The target is the holo-[acyl-carrier-protein] synthase of a Candidatus Fermentithermobacillaceae bacterium, an enzyme that attaches the phosphopantetheine arm to acyl carrier protein. The starting design is a 72-residue helical minibinder. All structures and binding effects here are computed, not measured, and the predictions may be wrong.

Target sequence: MGVHRIGVDVVTVDRIRRSLESHGEAFRRRLLTPDESRYCRGPREAERVAGRVAAKEAVMKVLGDGWPAIPWTSIEVLPDESGRPIARLTGKAAEAMRDLGLAAVDVSITHDGNLAIAAALGAGPTGEETR

Starting design: SLEEIAKNFKIDGEGAIPALQAALKLLEKHGLLELALKILKYQIKETKDPDEKKVIKSLYKQFKAKVEAANQ

The predicted pose of the binder on its target:
Amino acid sequence: MGVHRIGVDVVTVDRIRRSLESHGEAFRRRLLTPDESRYCRGPREAERVAGRVAAKEAVMKVLGDGWPAIPWTSIEVLPDESGRPIARLTGKAAEAMRDLGLAAVDVSITHDGNLAIAAALGAGPTGEETR
Amino acid sequence: SLEEIAKNFKIDGEGAIPALQAALKLLEKHGLLELALKILKYQIKETKDPDEKKVIKSLYKQFKAKVEAANQ
């Protein structure tokens, strides 16, 4: 019976690489939290950033809204200890979650050649309590 | 509703099949096999390319078998 919403997105790594080369820190600051930017830095930065962008776009489809109403940095995607991506929604993204009756959002990220592929699933209440 | 889910699921061009597979894997992880079947039925209908349509039909058969096994 619960609410379920799903989104998917595909981002080309080369497009992200060009954006990083053209816009540098301005691009990073718009799209990534400081922790995400730190995680993505290195030889595979374009690939890692493309994964985050795809995941955030998939989440925005779950929320039914995107930038500028949902700032990119209100969706943070970082790996847990096993390397699985974990989405954390704050601010406007968290507000949109609540407005839709979603209690949780899960994501997956896969790379295939020059493509970063993400899926997101929003799920309704699971017995949440107020604090 | 399926219409809203399908709208959020639209992928065109290169990467459509891998994106569908990523979504199916996530749905299966969460036990949402009936939703996966509905999405696959919709994608068969909406996909024009015969080769892609064939792949999607194959995925549908796989998930339908999973749903039938789960119901036994």

How does the starting design sit? It is modelled against a mostly greasy patch of target strands, with K61 on a nearby helix. From the binder's helix 1, I5 packs on the target's I6, and N8 reaches I6, G7 and K61. In the loop that follows, F9 covers I6 and V8, I11 lies along V8, D9 and V10, and E14 rests on L115. Helix 2 supplies the rest: P18 on I117, A19 on V8, L27 on I6, and L26 across D106, V107, A119, A120 and L121. Near its end, K29 forms a salt bridge with D106, H30 hydrogen-bonds to D106, and L32, just past the helix, packs on H4 and L121. This is the first current lead, and each mutant below is compared with the lead of the moment.

Should F9->R/E14->I/I39->V be considered a gain-of-binding mutant? No, it is predicted to lose binding, by a wide margin, and the current lead stays. F9 and E14 are loop residues packed on I6/V8 and L115, while I39 on helix 3 only grazes I6. The mutant has no reliable modelled pose, so its new contacts can't be read. A likely factor is R9, which brings a charge to a greasy site, but the three replacements are not separated.

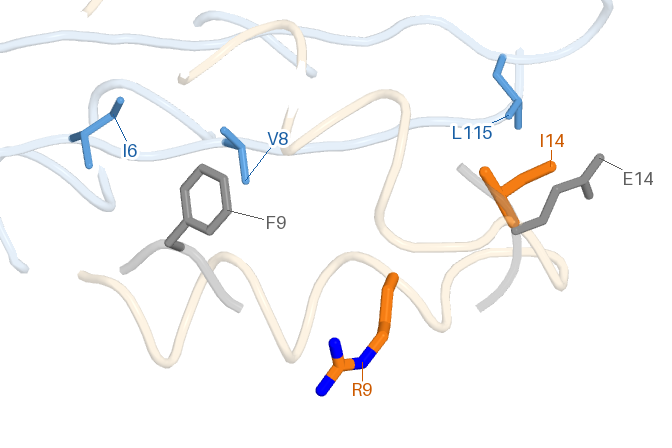
Binder replacements F9->R and E14->I near the target's I6, V8 and L115, with the old side chains gray, the new ones orange and the target's residues blue, laid onto the earlier pose. The close-ups each come from a single predicted structure, whose polar contacts are dashed; some don't hold up in repeat predictions, and the text doesn't count them.

Would you expect F9->L/I11->M/A22->G to destabilise the binder–target complex? No, its predicted stability stays about the same, and the lead is kept. In the loop, L9 still packs on I6 and V8, and M11 still covers V8, D9 and V10. On helix 2, A22 made only light contacts, and G22 makes fewer. One greasy side chain probably stands in for another here.

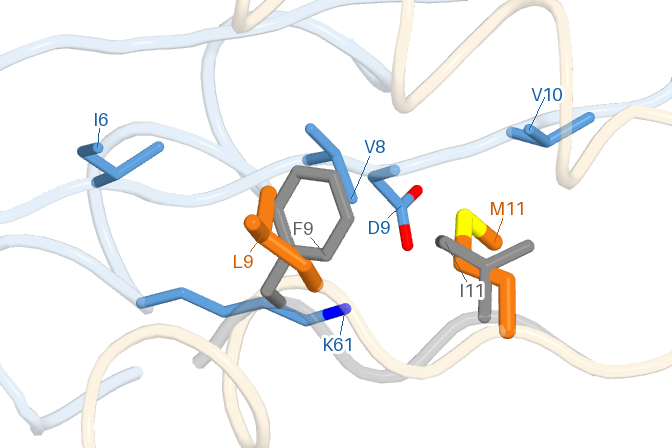
Binder replacements F9->L and I11->M beside the target's I6, V8, D9, V10 and K61.

Does G15->A weaken binding? Yes, it is predicted to, and the lead stays. G15 is a loop residue lying lightly against V10 and L115. A15 packs more firmly on V10, yet N8, some way off, loses its hydrogen bond and packing at K61. The added methyl may shift the loop slightly, though the contacts don't prove it.

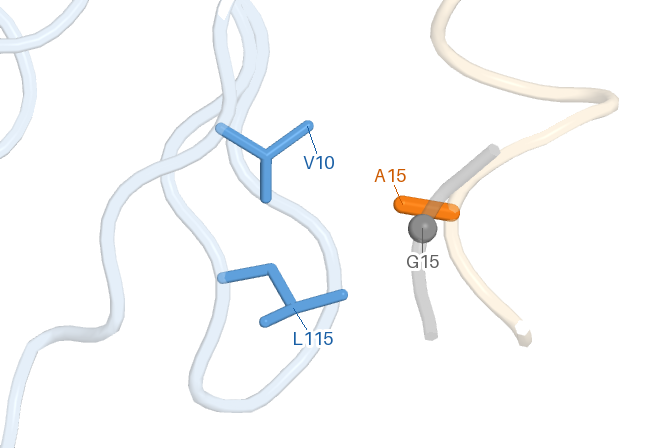
Binder replacement G15->A beside the target's V10 and L115.

Should E14->D/A19->G/L27->I be considered a gain-of-binding mutant? No, a large loss of binding is predicted, and the lead is unchanged. The shorter D14 only grazes L115, and G19, with no side chain, loses A19's packing on V8. I27 still packs on I6. N8 also lets go of K61. Lost side-chain bulk is a plausible cause, but no single replacement can be blamed.

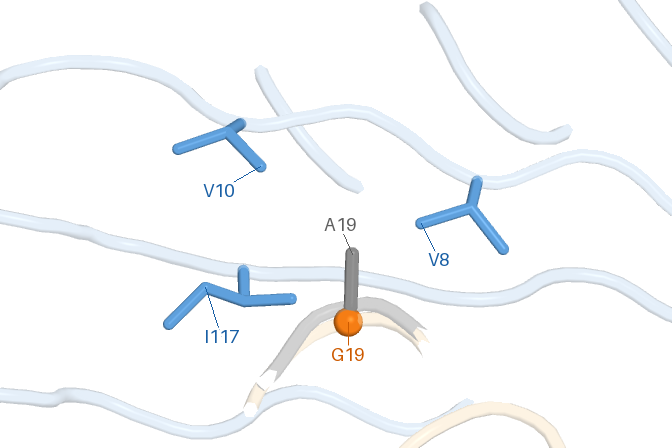
Binder replacement A19->G near the target's V8, V10 and I117.

Would you expect A19->R/L26->H/L32->H to destabilise the complex? Yes, it is predicted to be strongly destabilised, so the lead remains. A19 packs on V8, L26 spans D106 to L121, and L32 covers H4 and L121. No trustworthy pose is modelled for the mutant. All three replacements put larger or more polar groups where small or greasy ones sat, which probably suits this surface poorly.

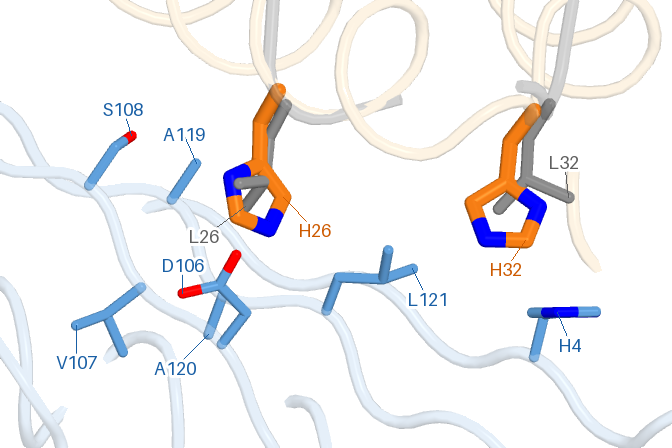
Binder replacements L26->H and L32->H near the target's H4, D106, V107, S108, A119, A120 and L121, laid onto the earlier pose.

Does H30->W weaken binding? Yes, that is the prediction, and the lead stays. Late in helix 2, W30 keeps the hydrogen bond to D106 and the packing on L121, and even adds A123. Elsewhere, N8 loses K61 and I11 loses D9. The bulkier ring may disturb the fit, but the local contacts alone don't explain the loss.

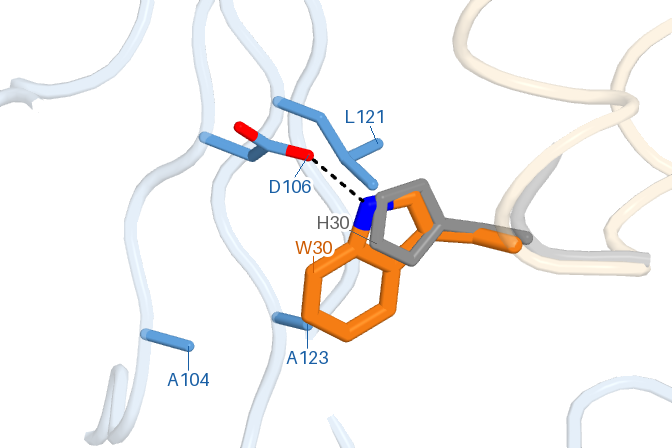
Binder replacement H30->W beside the target's A104, D106, L121 and A123.

Should I5->T be considered a gain-of-binding mutant? Yes, it is predicted to gain binding, and it becomes the current lead. On helix 1, I5 packed on I6; T5 gives that up, and its side chain hydrogen-bonds to the backbone of H4 instead. Threonine's hydroxyl allows a bond that isoleucine cannot make, a likely reason for the gain. N8 loses its K61 contacts here too, so that loss need not go with weaker predicted binding.

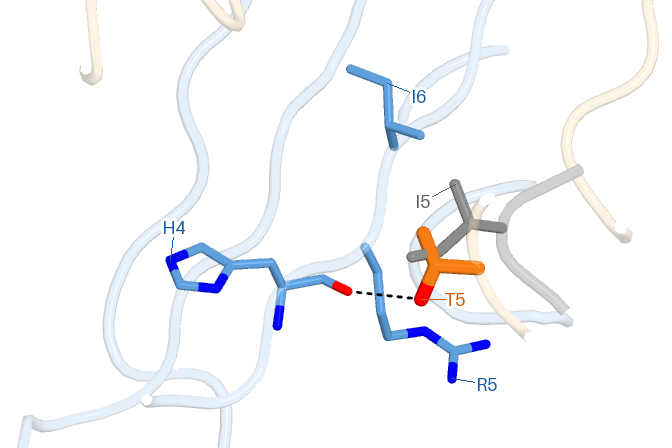
Binder replacement I5->T beside the target's H4, R5 and I6.

Would you expect A19->F to destabilise the complex? Yes, strongly, according to the prediction, and the T5 lead is kept. A19 faces V8 from helix 2. Phenylalanine is greasy as well, but far larger, and the mutant has no dependable modelled pose. As this is the only replacement, the loss belongs to it, and size is the likeliest reason.

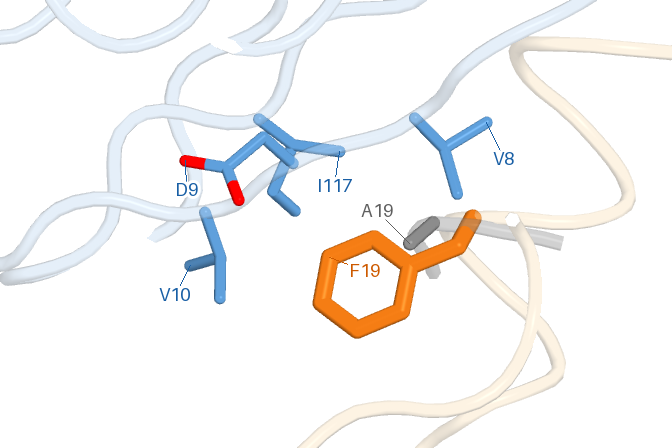
Binder replacement A19->F near the target's V8, D9, V10 and I117.

Does L27->G/K29->Q/H30->Y weaken binding? Yes, by a large predicted margin, and the lead stays. All three sit on helix 2. L27 packs on I6, K29 pairs with D106 although R84's like charge is close, and H30 hydrogen-bonds to D106. The mutant's pose is unreliable. G27 has no side chain to pack and Q29 no charge to pair, so either could contribute.

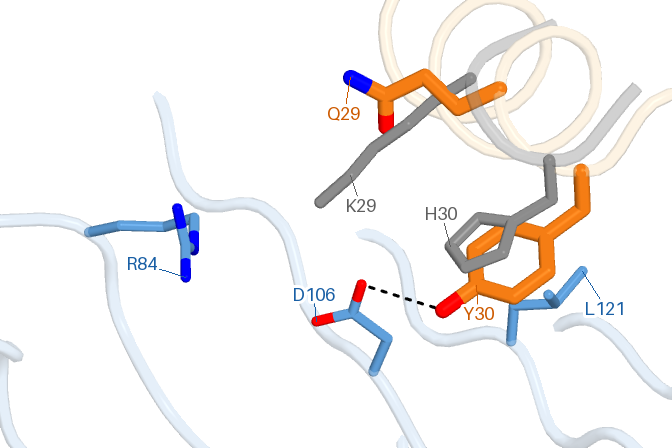
Binder replacements K29->Q and H30->Y near the target's R84, D106 and L121.

Should N8->Q be considered a gain-of-binding mutant? No, it is predicted to lose binding, and the lead is unchanged. In this lead, N8 on helix 1 has no steady target contact. Q8 brushes I6, G7 and K61, while L2 loses its packing on M1. These contacts don't clearly explain the result.

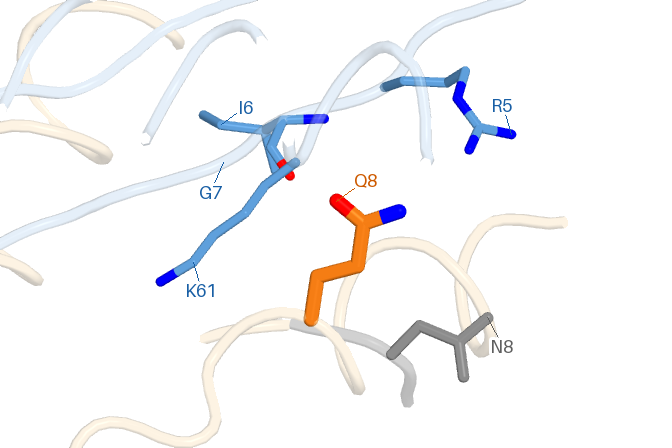
Binder replacement N8->Q near the target's R5, I6, G7 and K61.

Would you expect F9->I/A19->E/L32->K to destabilise the complex? Yes, a large destabilisation is predicted, and the lead stays. F9 packs on I6 and V8, A19 on V8, and L32 on H4 and L121. The mutant yields no reliable pose. I9 remains greasy, so the charges of E19 and K32 are the likelier trouble, though the trio is untested piece by piece.

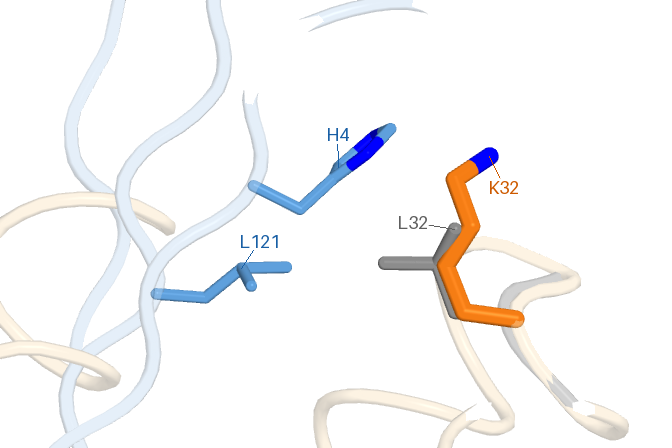
Binder replacement L32->K near the target's H4 and L121, laid onto the earlier pose.

Does A23->Y/H30->M/L35->Y weaken binding? Yes, greatly, by prediction, and the lead is kept. A23 on helix 2 packs on I6, H30 hydrogen-bonds to D106, and L35 on helix 3 just grazes H4. Again there is no dependable pose. M30 cannot replace histidine's side-chain hydrogen bond, and Y23 is much bulkier than alanine; either may matter.

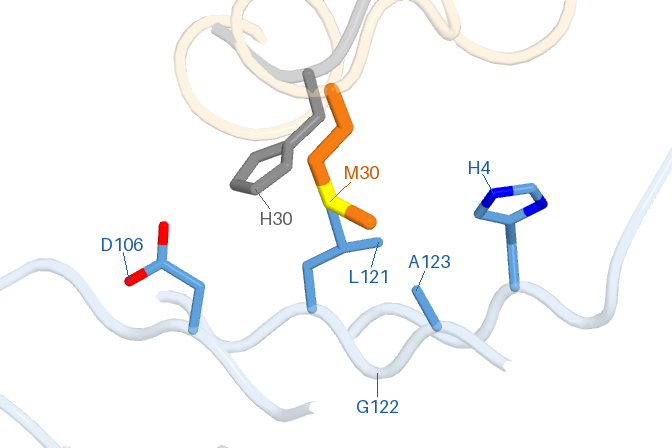
Binder replacement H30->M near the target's H4, D106, L121, G122 and A123, laid onto the earlier pose.

Should F9->V/A22->L/I39->V be considered a gain-of-binding mutant? Yes, binding is predicted to improve, and this is the new current lead. V9 keeps the packing on I6 and V8, and V39 loses only a slight touch on I6. The large change is on helix 2, where L22 now packs on S108, I109, T110, I117, A118 and A119. That greasy contact probably helps, though the trio was not split. N8 also regains hydrogen bonds, to I6, V8 and K61, while T5 loses its bond to H4.

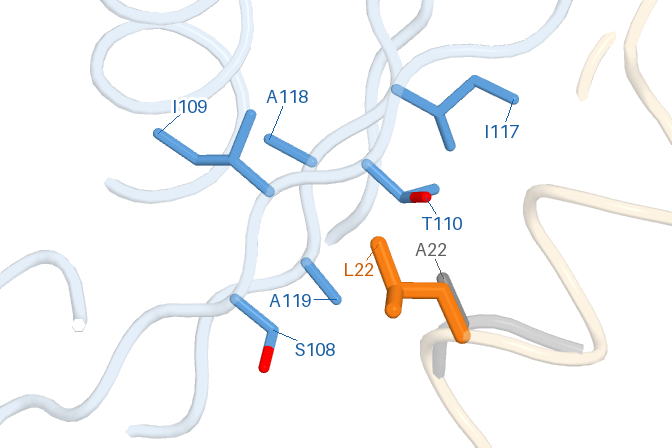
Binder replacement A22->L among the target's S108, I109, T110, I117, A118 and A119.

Would you expect N8->E/A23->Y/K29->A to destabilise the complex? Yes, strongly, it is predicted, so the lead stays. E8 loses all of N8's hydrogen bonds, and A29 gives up the salt bridge with D106. Y23 gains packing on V8 and A119 beyond I6, but this doesn't rescue the mutant. The lost polar contacts are a reasonable suspicion, with no single culprit shown.

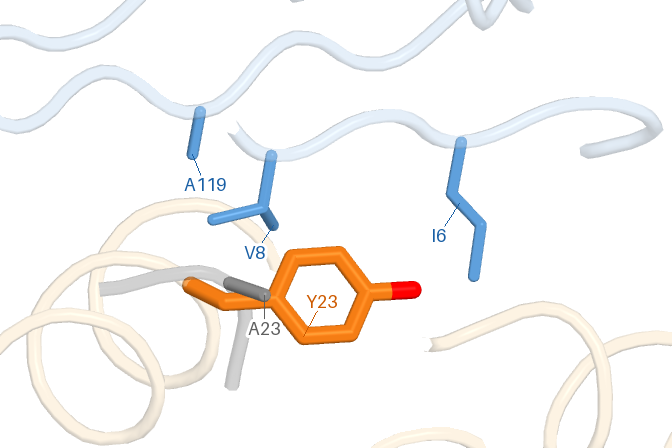
Binder replacement A23->Y near the target's I6, V8 and A119.

Does L2->Y/N8->Q/K38->Y weaken binding? No, it is predicted to strengthen it, and the mutant becomes the current lead. On helix 1, Y2 just touches H4, and Q8 packs on R5 and I6 with a side-chain hydrogen bond to I6's backbone. Y38, on helix 3, has no steady target contact. T5 regains its bond to H4, while I11 and A19 lose some packing. Q8's longer side chain may help here, but N8->Q alone fared worse in an earlier lead, so its value seems to depend on its surroundings.

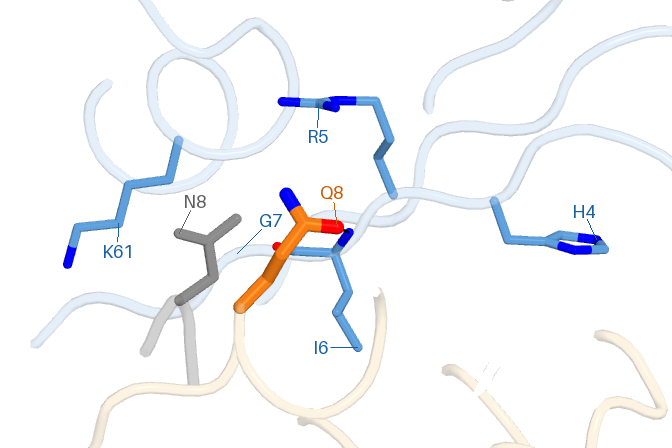
Binder replacement N8->Q near the target's H4, R5, I6, G7 and K61.

Should Q8->L/L22->K/L27->M be considered a gain-of-binding mutant? No, a large loss is predicted, and the lead stays. K22 keeps packing only on T110 and adds a hydrogen bond to S108, in place of L22's broad contact. L8 loses the bond to I6, and M27 barely reaches I6. A charged lysine on a greasy patch is a likely part of the problem.

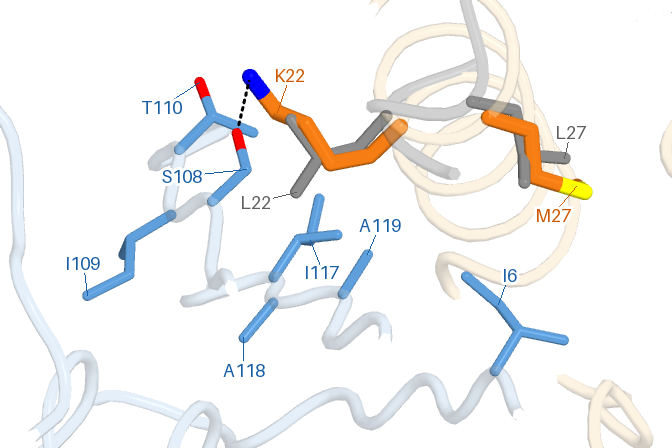
Binder replacements L22->K and L27->M near the target's I6, S108, I109, T110, I117, A118 and A119.

Would you expect L26->Q/L27->N/L32->F to destabilise the complex? Yes, severely, by prediction, and the lead is unchanged. L26 packs on D106, A119, A120 and L121, L27 on I6, and L32 on H4 and L121. The mutant has no reliable pose. Q26 and N27 put polar amides where leucines met a largely greasy surface, which probably costs binding; F32's share is unknown.

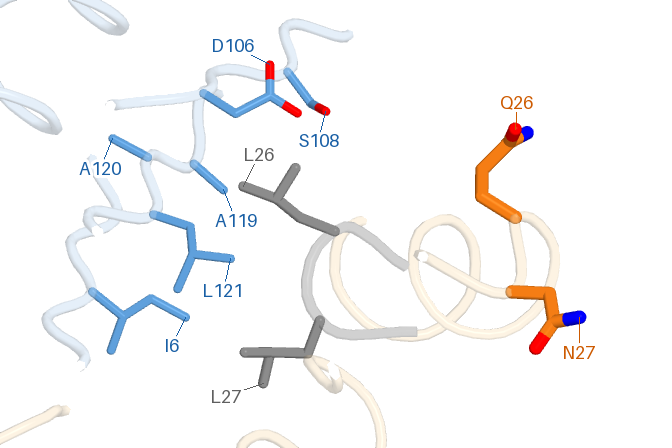
Binder replacements L26->Q and L27->N near the target's I6, D106, S108, A119, A120 and L121, laid onto the earlier pose.

Does L35->E weaken binding? Yes, it is predicted to, and the lead holds. On helix 3, L35 only grazes H4, whereas E35 packs on it. Meanwhile T5 loses its hydrogen bond and packing at H4, and Q8 loses R5. The new contact may come at the expense of the older ones, though this is only an inference.

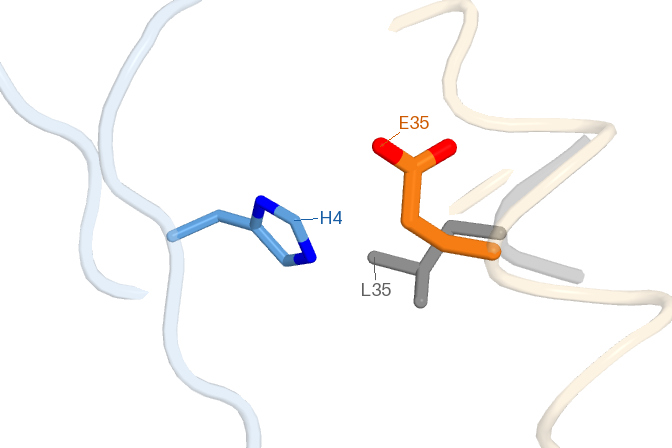
Binder replacement L35->E beside the target's H4.

The best design overall is therefore the lead carrying I5->T, F9->V/A22->L/I39->V and L2->Y/N8->Q/K38->Y, with a predicted large gain over the start.

Final design: SYEETAKQVKIDGEGAIPALQLALKLLEKHGLLELALYVLKYQIKETKDPDEKKVIKSLYKQFKAKVEAANQ

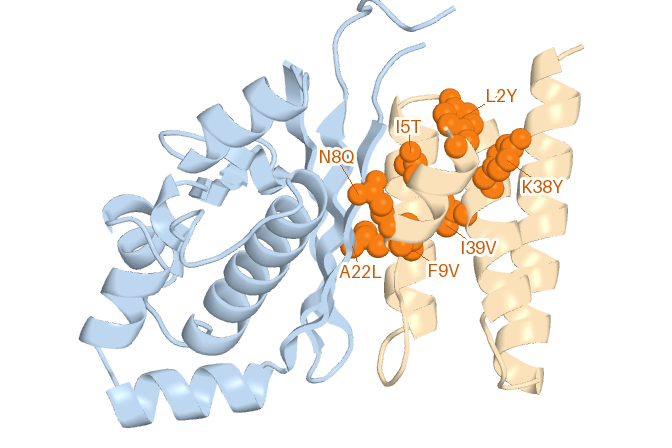
The whole final complex, with the target pale blue, the binder pale orange and the side chains that differ from the start as orange spheres.

What does this target want from a binder? The predictions favor a greasy helix 2 laid against its strands. L22, L26 and L27, with L32 just beyond, cover I6, H4 and the stretches S108–T110 and I117–L121; every polar or charged replacement tried at these four positions came in a mutant that fared far worse, though always with other changes. Position 9 also suits a greasy side chain: leucine and valine both kept the packing on I6 and V8.

Position 19 favors alanine. Phenylalanine alone was heavily penalised, and glycine, arginine and glutamate appeared only in losing groups. G15 is best left alone, since even alanine cost predicted binding.

Polar groups belong where they have a partner. K29 and H30 both meet D106, and no replacement at either position fared well, although only H30->W was tested alone. T5 suits the backbone of H4, and Q8 that of I6, though glutamine's benefit depends on context. Above all, the predictions advise against placing charge on the greasy strands or bulk at position 19, and against judging a mutant by one gained contact while others slip away.